# Reshaping a minibinder against a TerB family protein

The binder covers a mostly helical surface of a TerB family tellurite resistance protein from Flammeovirga, where hydrophobic side chains lie among lysines and acidic residues. The binder itself has 72 residues and three helices.

Target sequence: MLFEKNEKKAVVKVVNDMMLSDGVIDVQEVVYLSLLKKKFKFDDKFIEESKKLTTSDSVSILKGMPDQKKEWVMKILFEMANVDNDFDANEKILLENIRVLIDYKG

Starting binder: MSSSSAGSAAGRRARVRRAMKSPEFRREFRKLERRYFKLAEKVEDDPEGFALILREAGKSAKILRRILRRLQ

Co-folded model of the target and the binder:
Amino acid sequence: MLFEKNEKKAVVKVVNDMMLSDGVIDVQEVVYLSLLKKKFKFDDKFIEESKKLTTSDSVSILKGMPDQKKEWVMKILFEMANVDNDFDANEKILLENIRVLIDYKG
Amino acid sequence: MSSSSAGSAAGRRARVRRAMKSPEFRREFRKLERRYFKLAEKVEDDPEGFALILREAGKSAKILRRILRRLQ
Repeated sequence: MLFEKNEKKAVVKVVNDMMLSDGVIDVQEVVYLSLLKKKFKFDDKFIEESKKLTTSDSVSILKGMPDQKKEWVMKILFEMANVDNDFDANEKILLENIRVLIDYKG
Repeated sequence: MSSSSAGSAAGRRARVRRAMKSPEFRREFRKLERRYFKLAEKVEDDPEGFALILREAGKSAKILRRILRRLQ
């Protein structure tokens, strides 16, 4: 399963926004973005470019993906939010909102 | 503008770079890199495999966060 460049940007944008909303994930943010950097093979310049997307642009890109790619995205967002089974209610609400916005049923 | 530098991803990465001056933090970070970063690069189309790497790396990152708080 190969992600297009714009899809990778949308994923990086959503991951970055989720981590900023928590405010608690300073080291974990670096670790998770570094792992994603290795998976998608991008650099820090790509991350800065991804931040230029609006949330609406990112959601539109993710919504247009096939269900297999949407499943992958929801799975990684869940793992990033559910660190050591400490899954906070605000993150649960955020994940559910993302799932609905990108039209993923599971 | 000051809020973007304090809470930004770039600001957080700078904080981690400063923590790398601590031998304890550096040692644990290098363990995490050695253990998980190559695996993440090699995992092609295996979403379950990447999710497992994130889960285990997240546990290791908890240790780093604890060390970082002691350094502050």

All structures and effects on binding described here are computed, not measured. Each trial makes replacements in the current lead, initially the starting binder. Target residues are labelled as such; all others belong to the binder.

## Trial 1: A9L/L54K/L64Y

L54 nestles among target Y32, L35, I76, E79 and M80. L64 rests on target V27, and A9 grazes target E29 and K51. Predicted affinity decreases sharply, and no reliable pose emerges. Burying a lysine in mostly hydrophobic surroundings is a plausible cause, though the other replacements may contribute.

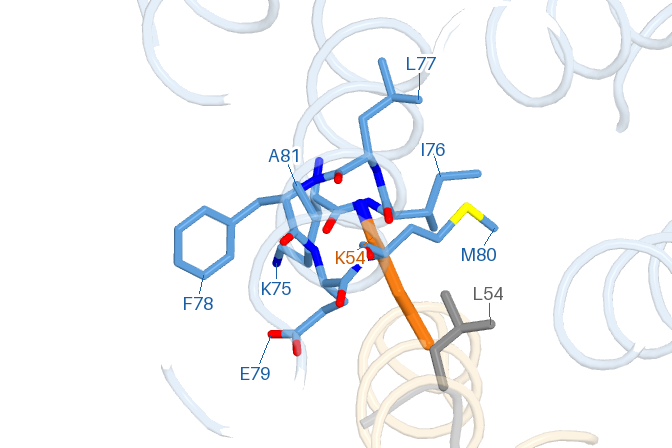
L54K overlaid on the earlier pose, with the old side chain gray, the new one orange and target residues, including I76, E79 and M80, blue. The close-ups each come from a single predicted structure, whose polar contacts are dashed; a bond that most other predictions lack is treated as absent in the text.

## Trial 2: A40D/E41Y/L54K

The same lysine now accompanies changes at A40, which skims target L35, K38 and K39, and E41, which lies against target K38. This variant comes out far behind in the prediction, again without a dependable pose. The shared L54K is suspect but has not been isolated.

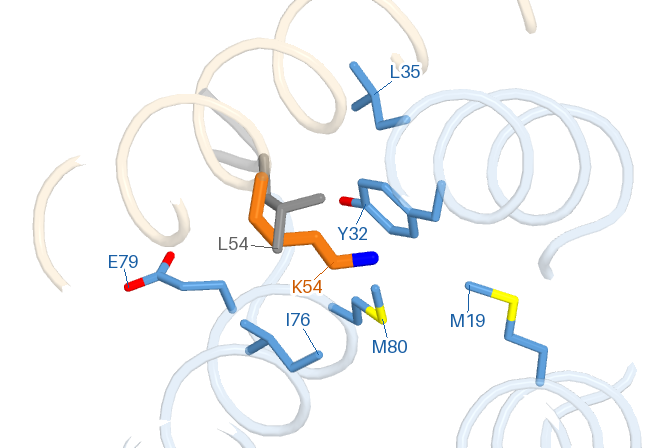
L54K overlaid on the earlier pose, near target Y32, L35 and I76.

## Trial 3: A10F/A51Q/A57V

A51 sits against target K75 and E79, A57 brushes target V31 and L35, and A10 has no steady partner. The calculation disfavors the set and cannot place it confidently. Larger side chains may crowd the contact face of helix 3.

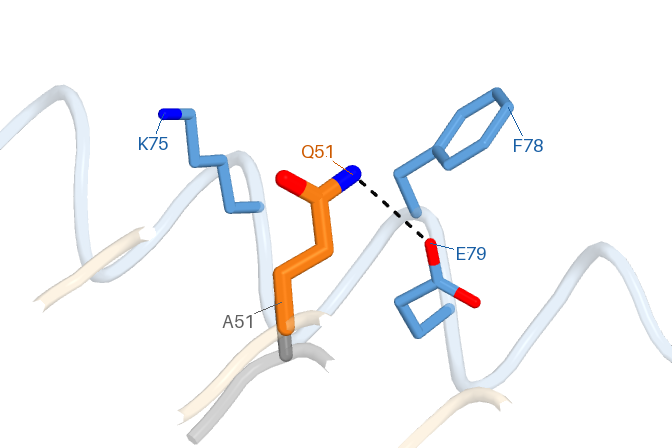
A51Q beside target K75, F78 and E79.

## Trial 4: R15M/Y36I/R65H

R15 forms a salt bridge with target D26, R65 hydrogen-bonds to target Q28, and Y36 just reaches target L35. The result is a much poorer predicted binder. Its pose is uncertain, so loss of the arginines' polar contacts is only a possible explanation.

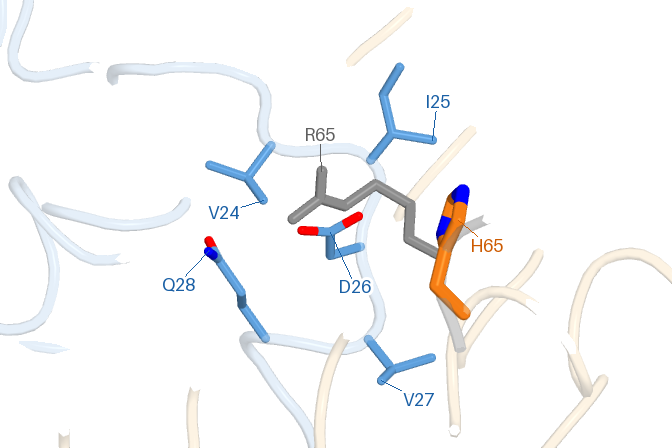
R65H near target D26, V27 and Q28.

## Trial 5: E41D/K62L/I63V

E41 touches target K38, K62 pairs with target D84, and I63 makes no lasting contact. Predicted affinity is about unchanged, so the current lead stays. D41 only grazes the target, while L62 touches target D84 without a salt bridge, suggesting that this charge pair is dispensable.

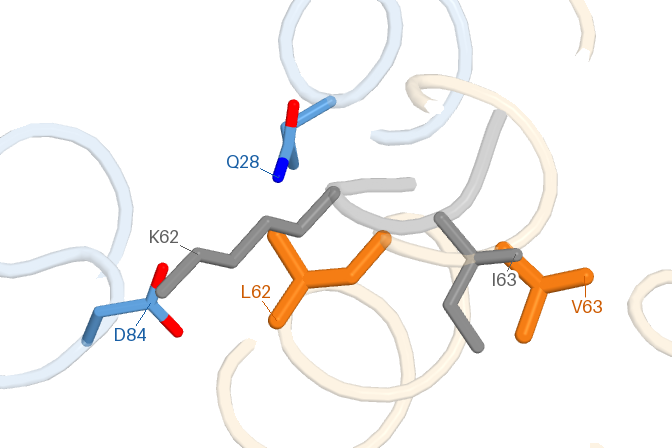
K62L and I63V with target Q28 and D84.

## Trial 6: L32W

L32, on helix 2, leans on target V31. Tryptophan here is predicted to impair binding. No trustworthy pose results; the large ring may fit poorly in this version of the interface.

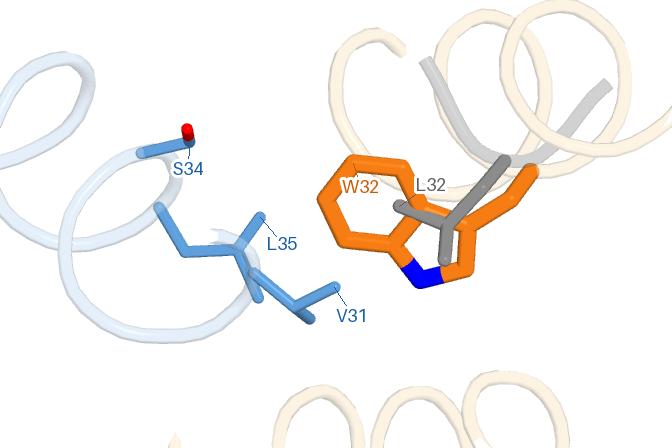
L32W near target V31, S34 and L35.

## Trial 7: F37Y/E48F/L54A

F37 covers target S34, L35 and K38, E48 pairs with target K75, and L54 fills the patch around target Y32 and I76. The combination is strongly disfavored by the calculation, and its placement is unresolved. Alanine could leave a cavity, while phenylalanine cannot keep the salt bridge.

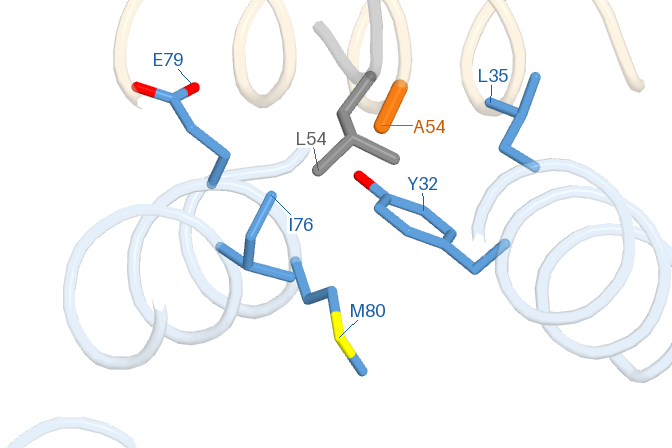
L54A among target Y32, L35, I76 and M80.

## Trial 8: F37Y

Taken alone, this replacement adds a hydroxyl to the ring lying on target S34, L35 and K38. Predicted affinity decreases, with no reliable pose. The hydroxyl may be awkward to accommodate there.

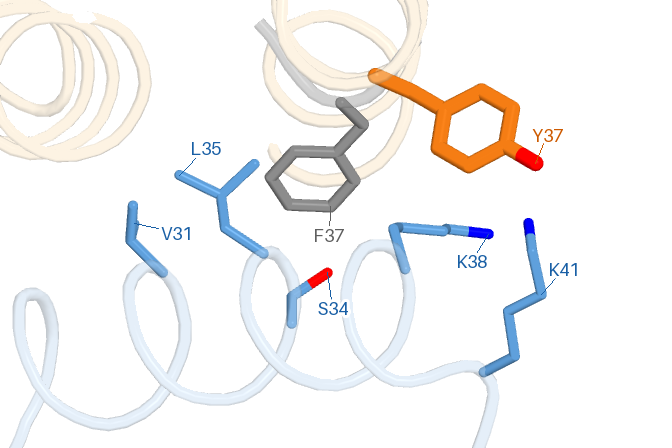
F37Y beside target S34, L35 and K38.

## Trial 9: L32W/L39E/A40L

L32 contacts target V31, L39 has no steady partner, and A40 scarcely reaches target L35, K38 and K39. The variant comes out far ahead in the prediction and becomes the current lead.

The pose shifts: L40 settles on target L35 and K38, and W32 spans target V31 and L35. E33 gains a hydrogen bond to target S34, and F50 exchanges target L35 for target F40. Since L32W alone is disfavored, better filling by L40 is an attractive explanation, but its effect is not separated from those of its companions.

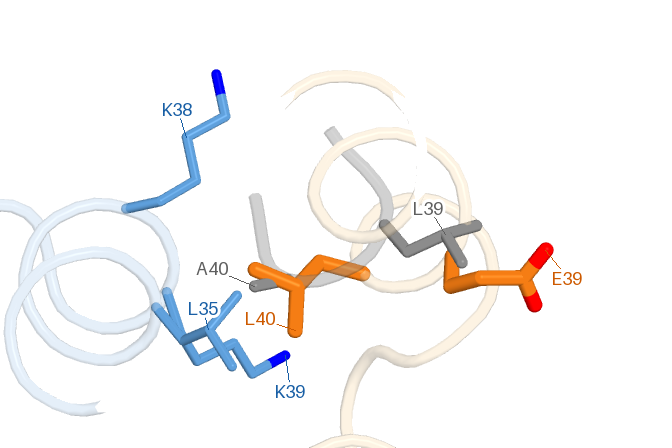
A40L and L39E with target L35, K38 and K39.

## Trial 10: W32V/F37Y/R55S

W32 lies on target V31 and L35, F37 lies on target L35 and K38, and R55 bridges to target E79. Predicted affinity decreases steeply. V32 and S55 hardly reach their partners, and a hydrogen bond from Y37 to target S34 apparently fails to compensate.

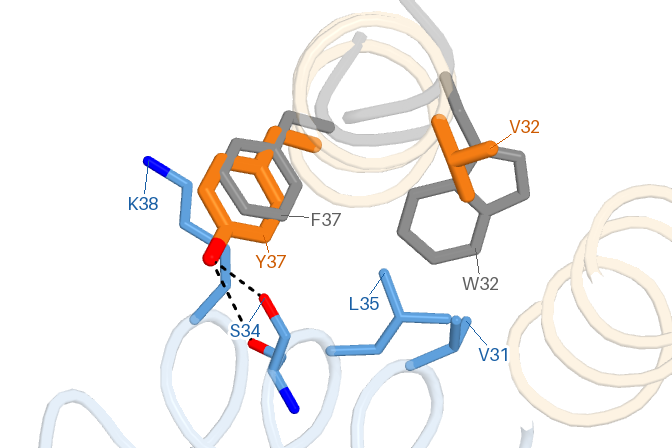
F37Y and W32V near target V31, S34, L35 and K38.

## Trial 11: S4P

S4, in the N-terminal loop, has no stable target contact. The prediction stays about level, and the replacement is not kept. Proline finds no partner either.

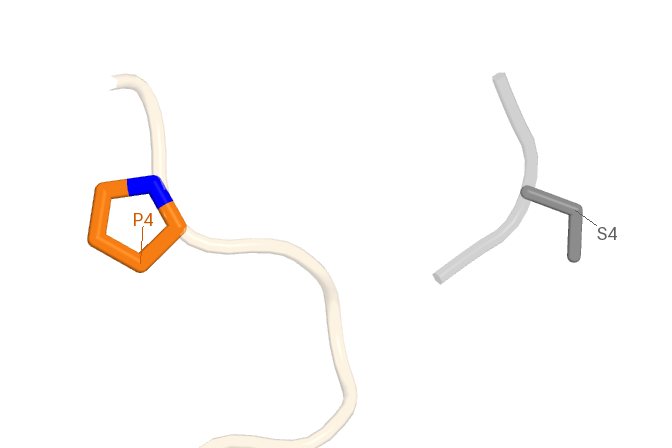
S4P, with the old binder overlaid on the new pose and no target residue nearby.

## Trial 12: R13Q/E33D/R65Q

R13 forms a salt bridge with target E29, while E33 and R65 hydrogen-bond to target S34 and Q28, respectively. This is a poorer predicted binder. Both hydrogen bonds survive, and D33 gains a salt bridge to target K38. The cost may lie in helix 1, which loses its bridges to target E29 and D26.

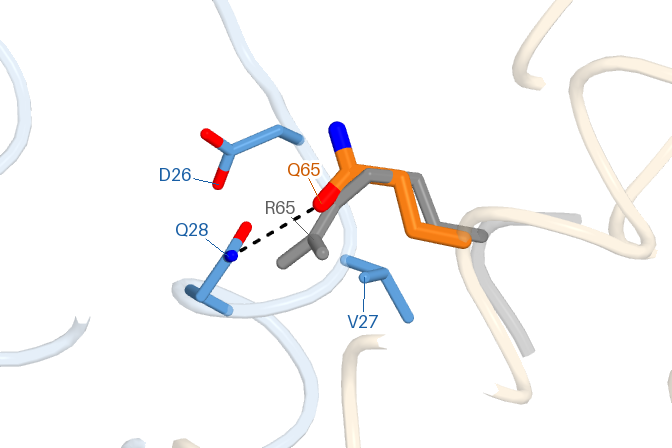
R65Q beside target D26, V27 and Q28.

## Trial 13: R13Q/F37E/D45W

R13 pairs with target E29, F37 covers target L35 and K38, and D45 hydrogen-bonds to the backbone of target M1. The calculation heavily disfavors the variant. W45 keeps that bond and spreads onto target F3, K39, F40 and W72, but E37 disengages and V43 loses its backbone hydrogen bond to target K39. Added bulk seemingly cannot offset these losses.

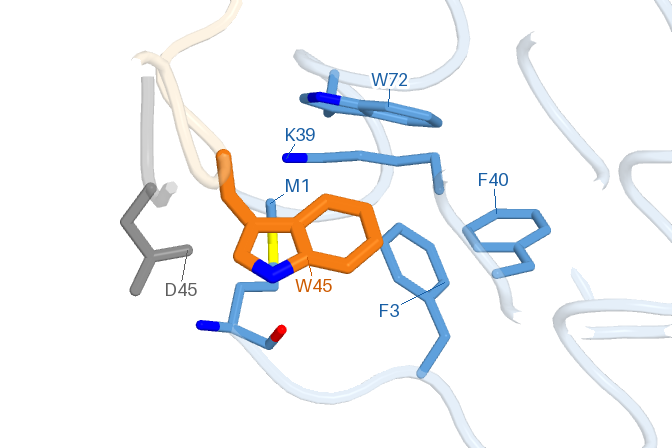
D45W among target M1, F3, K39, F40 and W72.

## Trial 14: R12Y/R15N/L54F

R12 touches target I25, R15 pairs with target D26, and L54 sits among target Y32, L35, I76 and E79. These replacements are predicted to impair binding severely. F54 still occupies the patch, but the pose shifts and neither Y12 nor N15 holds the target. The larger ring, the lost arginines or both could be responsible.

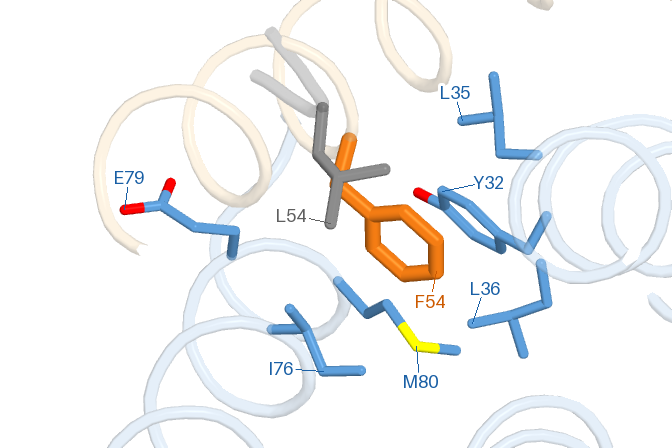
L54F among target Y32, L35, L36, I76 and M80.

## Trial 15: W32V

Only the tryptophan over target V31 and L35 changes. Predicted affinity holds roughly steady, and the current lead keeps W32. Valine merely brushes target V31, but F29 now contacts that residue, perhaps compensating. This points toward F37Y, R55S or their combination with valine as the problem in trial 10.

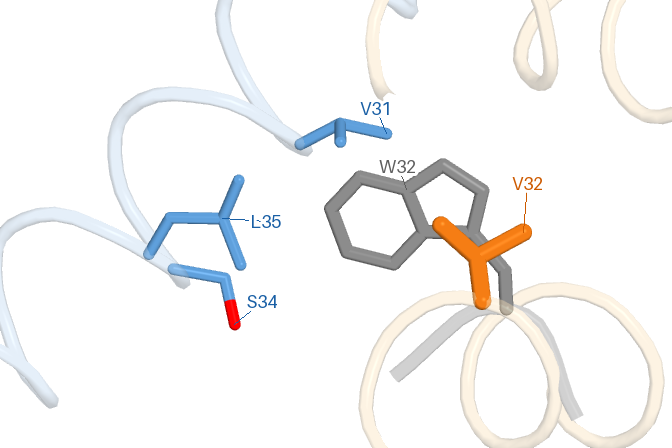
W32V near target V31, S34 and L35.

## Trial 16: L68A

L68, late in helix 3, presses against target D26. Alanine is favored by the calculation and joins the current lead. A68 only skims target V27, but G58 gains a backbone hydrogen bond to target Q28, A61 meets target V31, and R65 bridges to target D84. Trimming a greasy side chain beside an acidic residue may let the helix settle better.

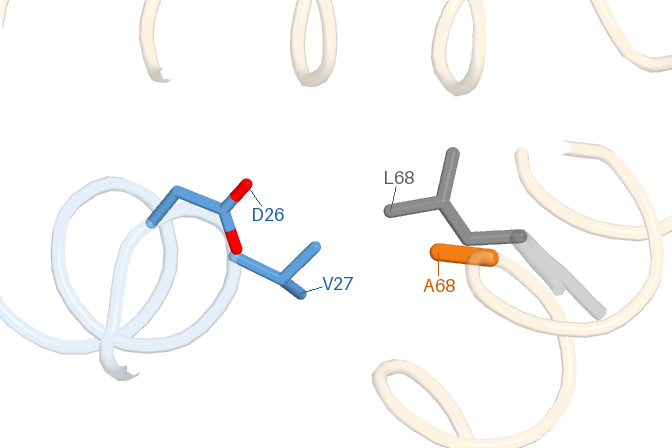
L68A beside target D26 and V27.

## Trial 17: S4P

S4 still has no steady partner in the updated lead. The variant comes out neither ahead nor behind in the prediction and is set aside. P4 likewise stays out of the interface.

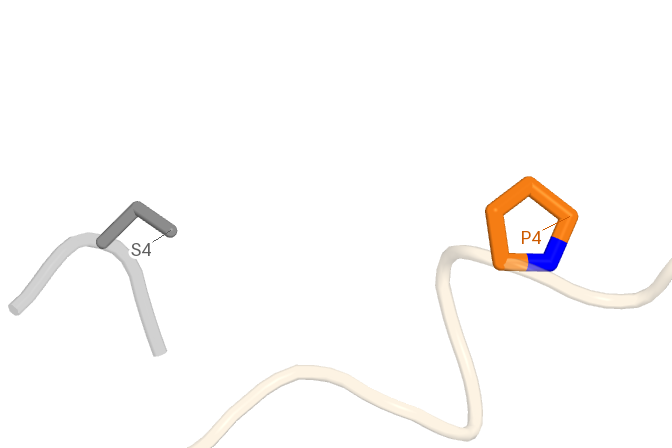
S4P, with the old binder laid onto the new pose and no target residue in range.

## Trial 18: S4P/R26Q/S60A

None of S4, R26 and S60 consistently touches the target. Predicted affinity increases, and all three replacements are carried forward. The new residues make no steady contacts either, so direct contacts do not explain the gain. Elsewhere, M20 reaches target V27 and V30, while R15 loses its bridge to target D26. With S4P neutral alone, R26Q or the helix-favoring S60A may act indirectly.

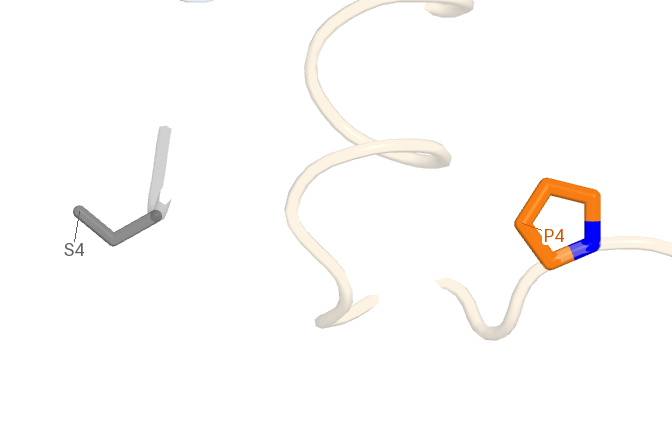
S4P, with the old binder superposed on the new pose and no target residue close enough to draw.

## Trial 19: F50V

F50 is surrounded by target L36, K39, F40, W72 and I76. Valine makes a far poorer predicted binder and is dropped. Of those partners it retains only target W72, and V43 loses its backbone hydrogen bond to target K39. The pocket probably needs the reach of a large hydrophobic side chain.

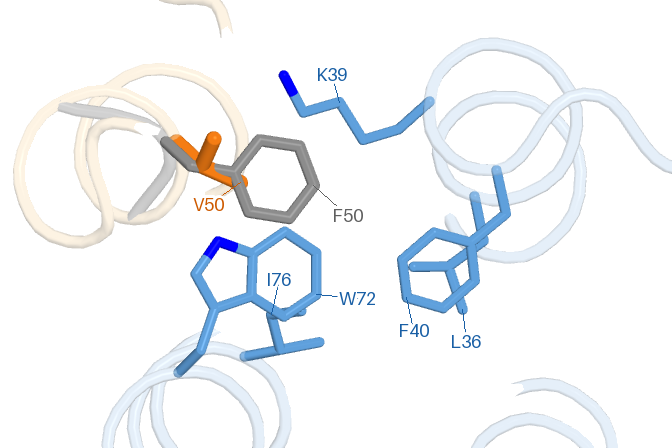
F50V among target L36, K39, F40, W72 and I76.

## The resulting design

The best design comes from trial 18. It carries S4P/R26Q/L32W/L39E/A40L/S60A/L68A and is a far better predicted binder than the start, with a confidently modelled interface.

Final binder: MSSPSAGSAAGRRARVRRAMKSPEFQREFRKWERRYFKELEKVEDDPEGFALILREAGKAAKILRRIARRLQ

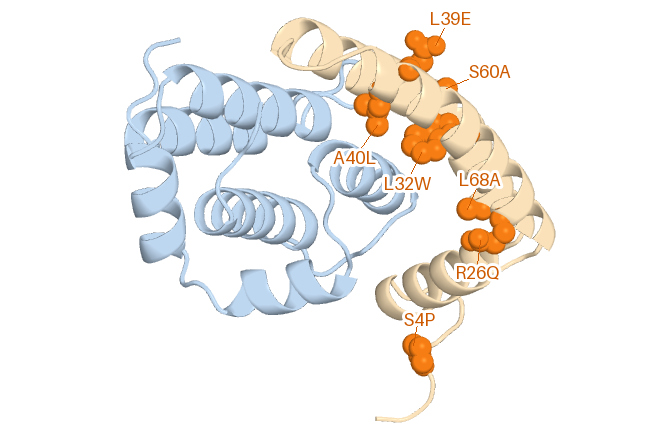
The final complex, with the target pale blue, the binder pale orange and side chains that differ from the start as orange spheres.

## What this target wants

The predictions favor a hydrophobic core. The clearest case is F50, whose ring fills the pocket lined by target L36, F40, W72 and I76. Phenylalanine at 37 and leucine at 40 cover target L35 and K38. Leucine appears to suit position 54: every variant with lysine, alanine or phenylalanine there falls far behind, though always alongside other changes. Position 32 accepts tryptophan or valine once E39 and L40 are present.

Around this core, the favored design keeps polar contacts: E33 with target S34, E48 with target K75, R55 with target E79, R65 with target Q28 and D84, and the backbone of V43 and E44 with target K39. Their individual contributions are untested.

The calculations prefer small alanine to leucine at 68. They argue against shrinking F50 or making position 37 more polar, and, less directly, against placing a charge at 54 or gaining peripheral contacts at the expense of the core.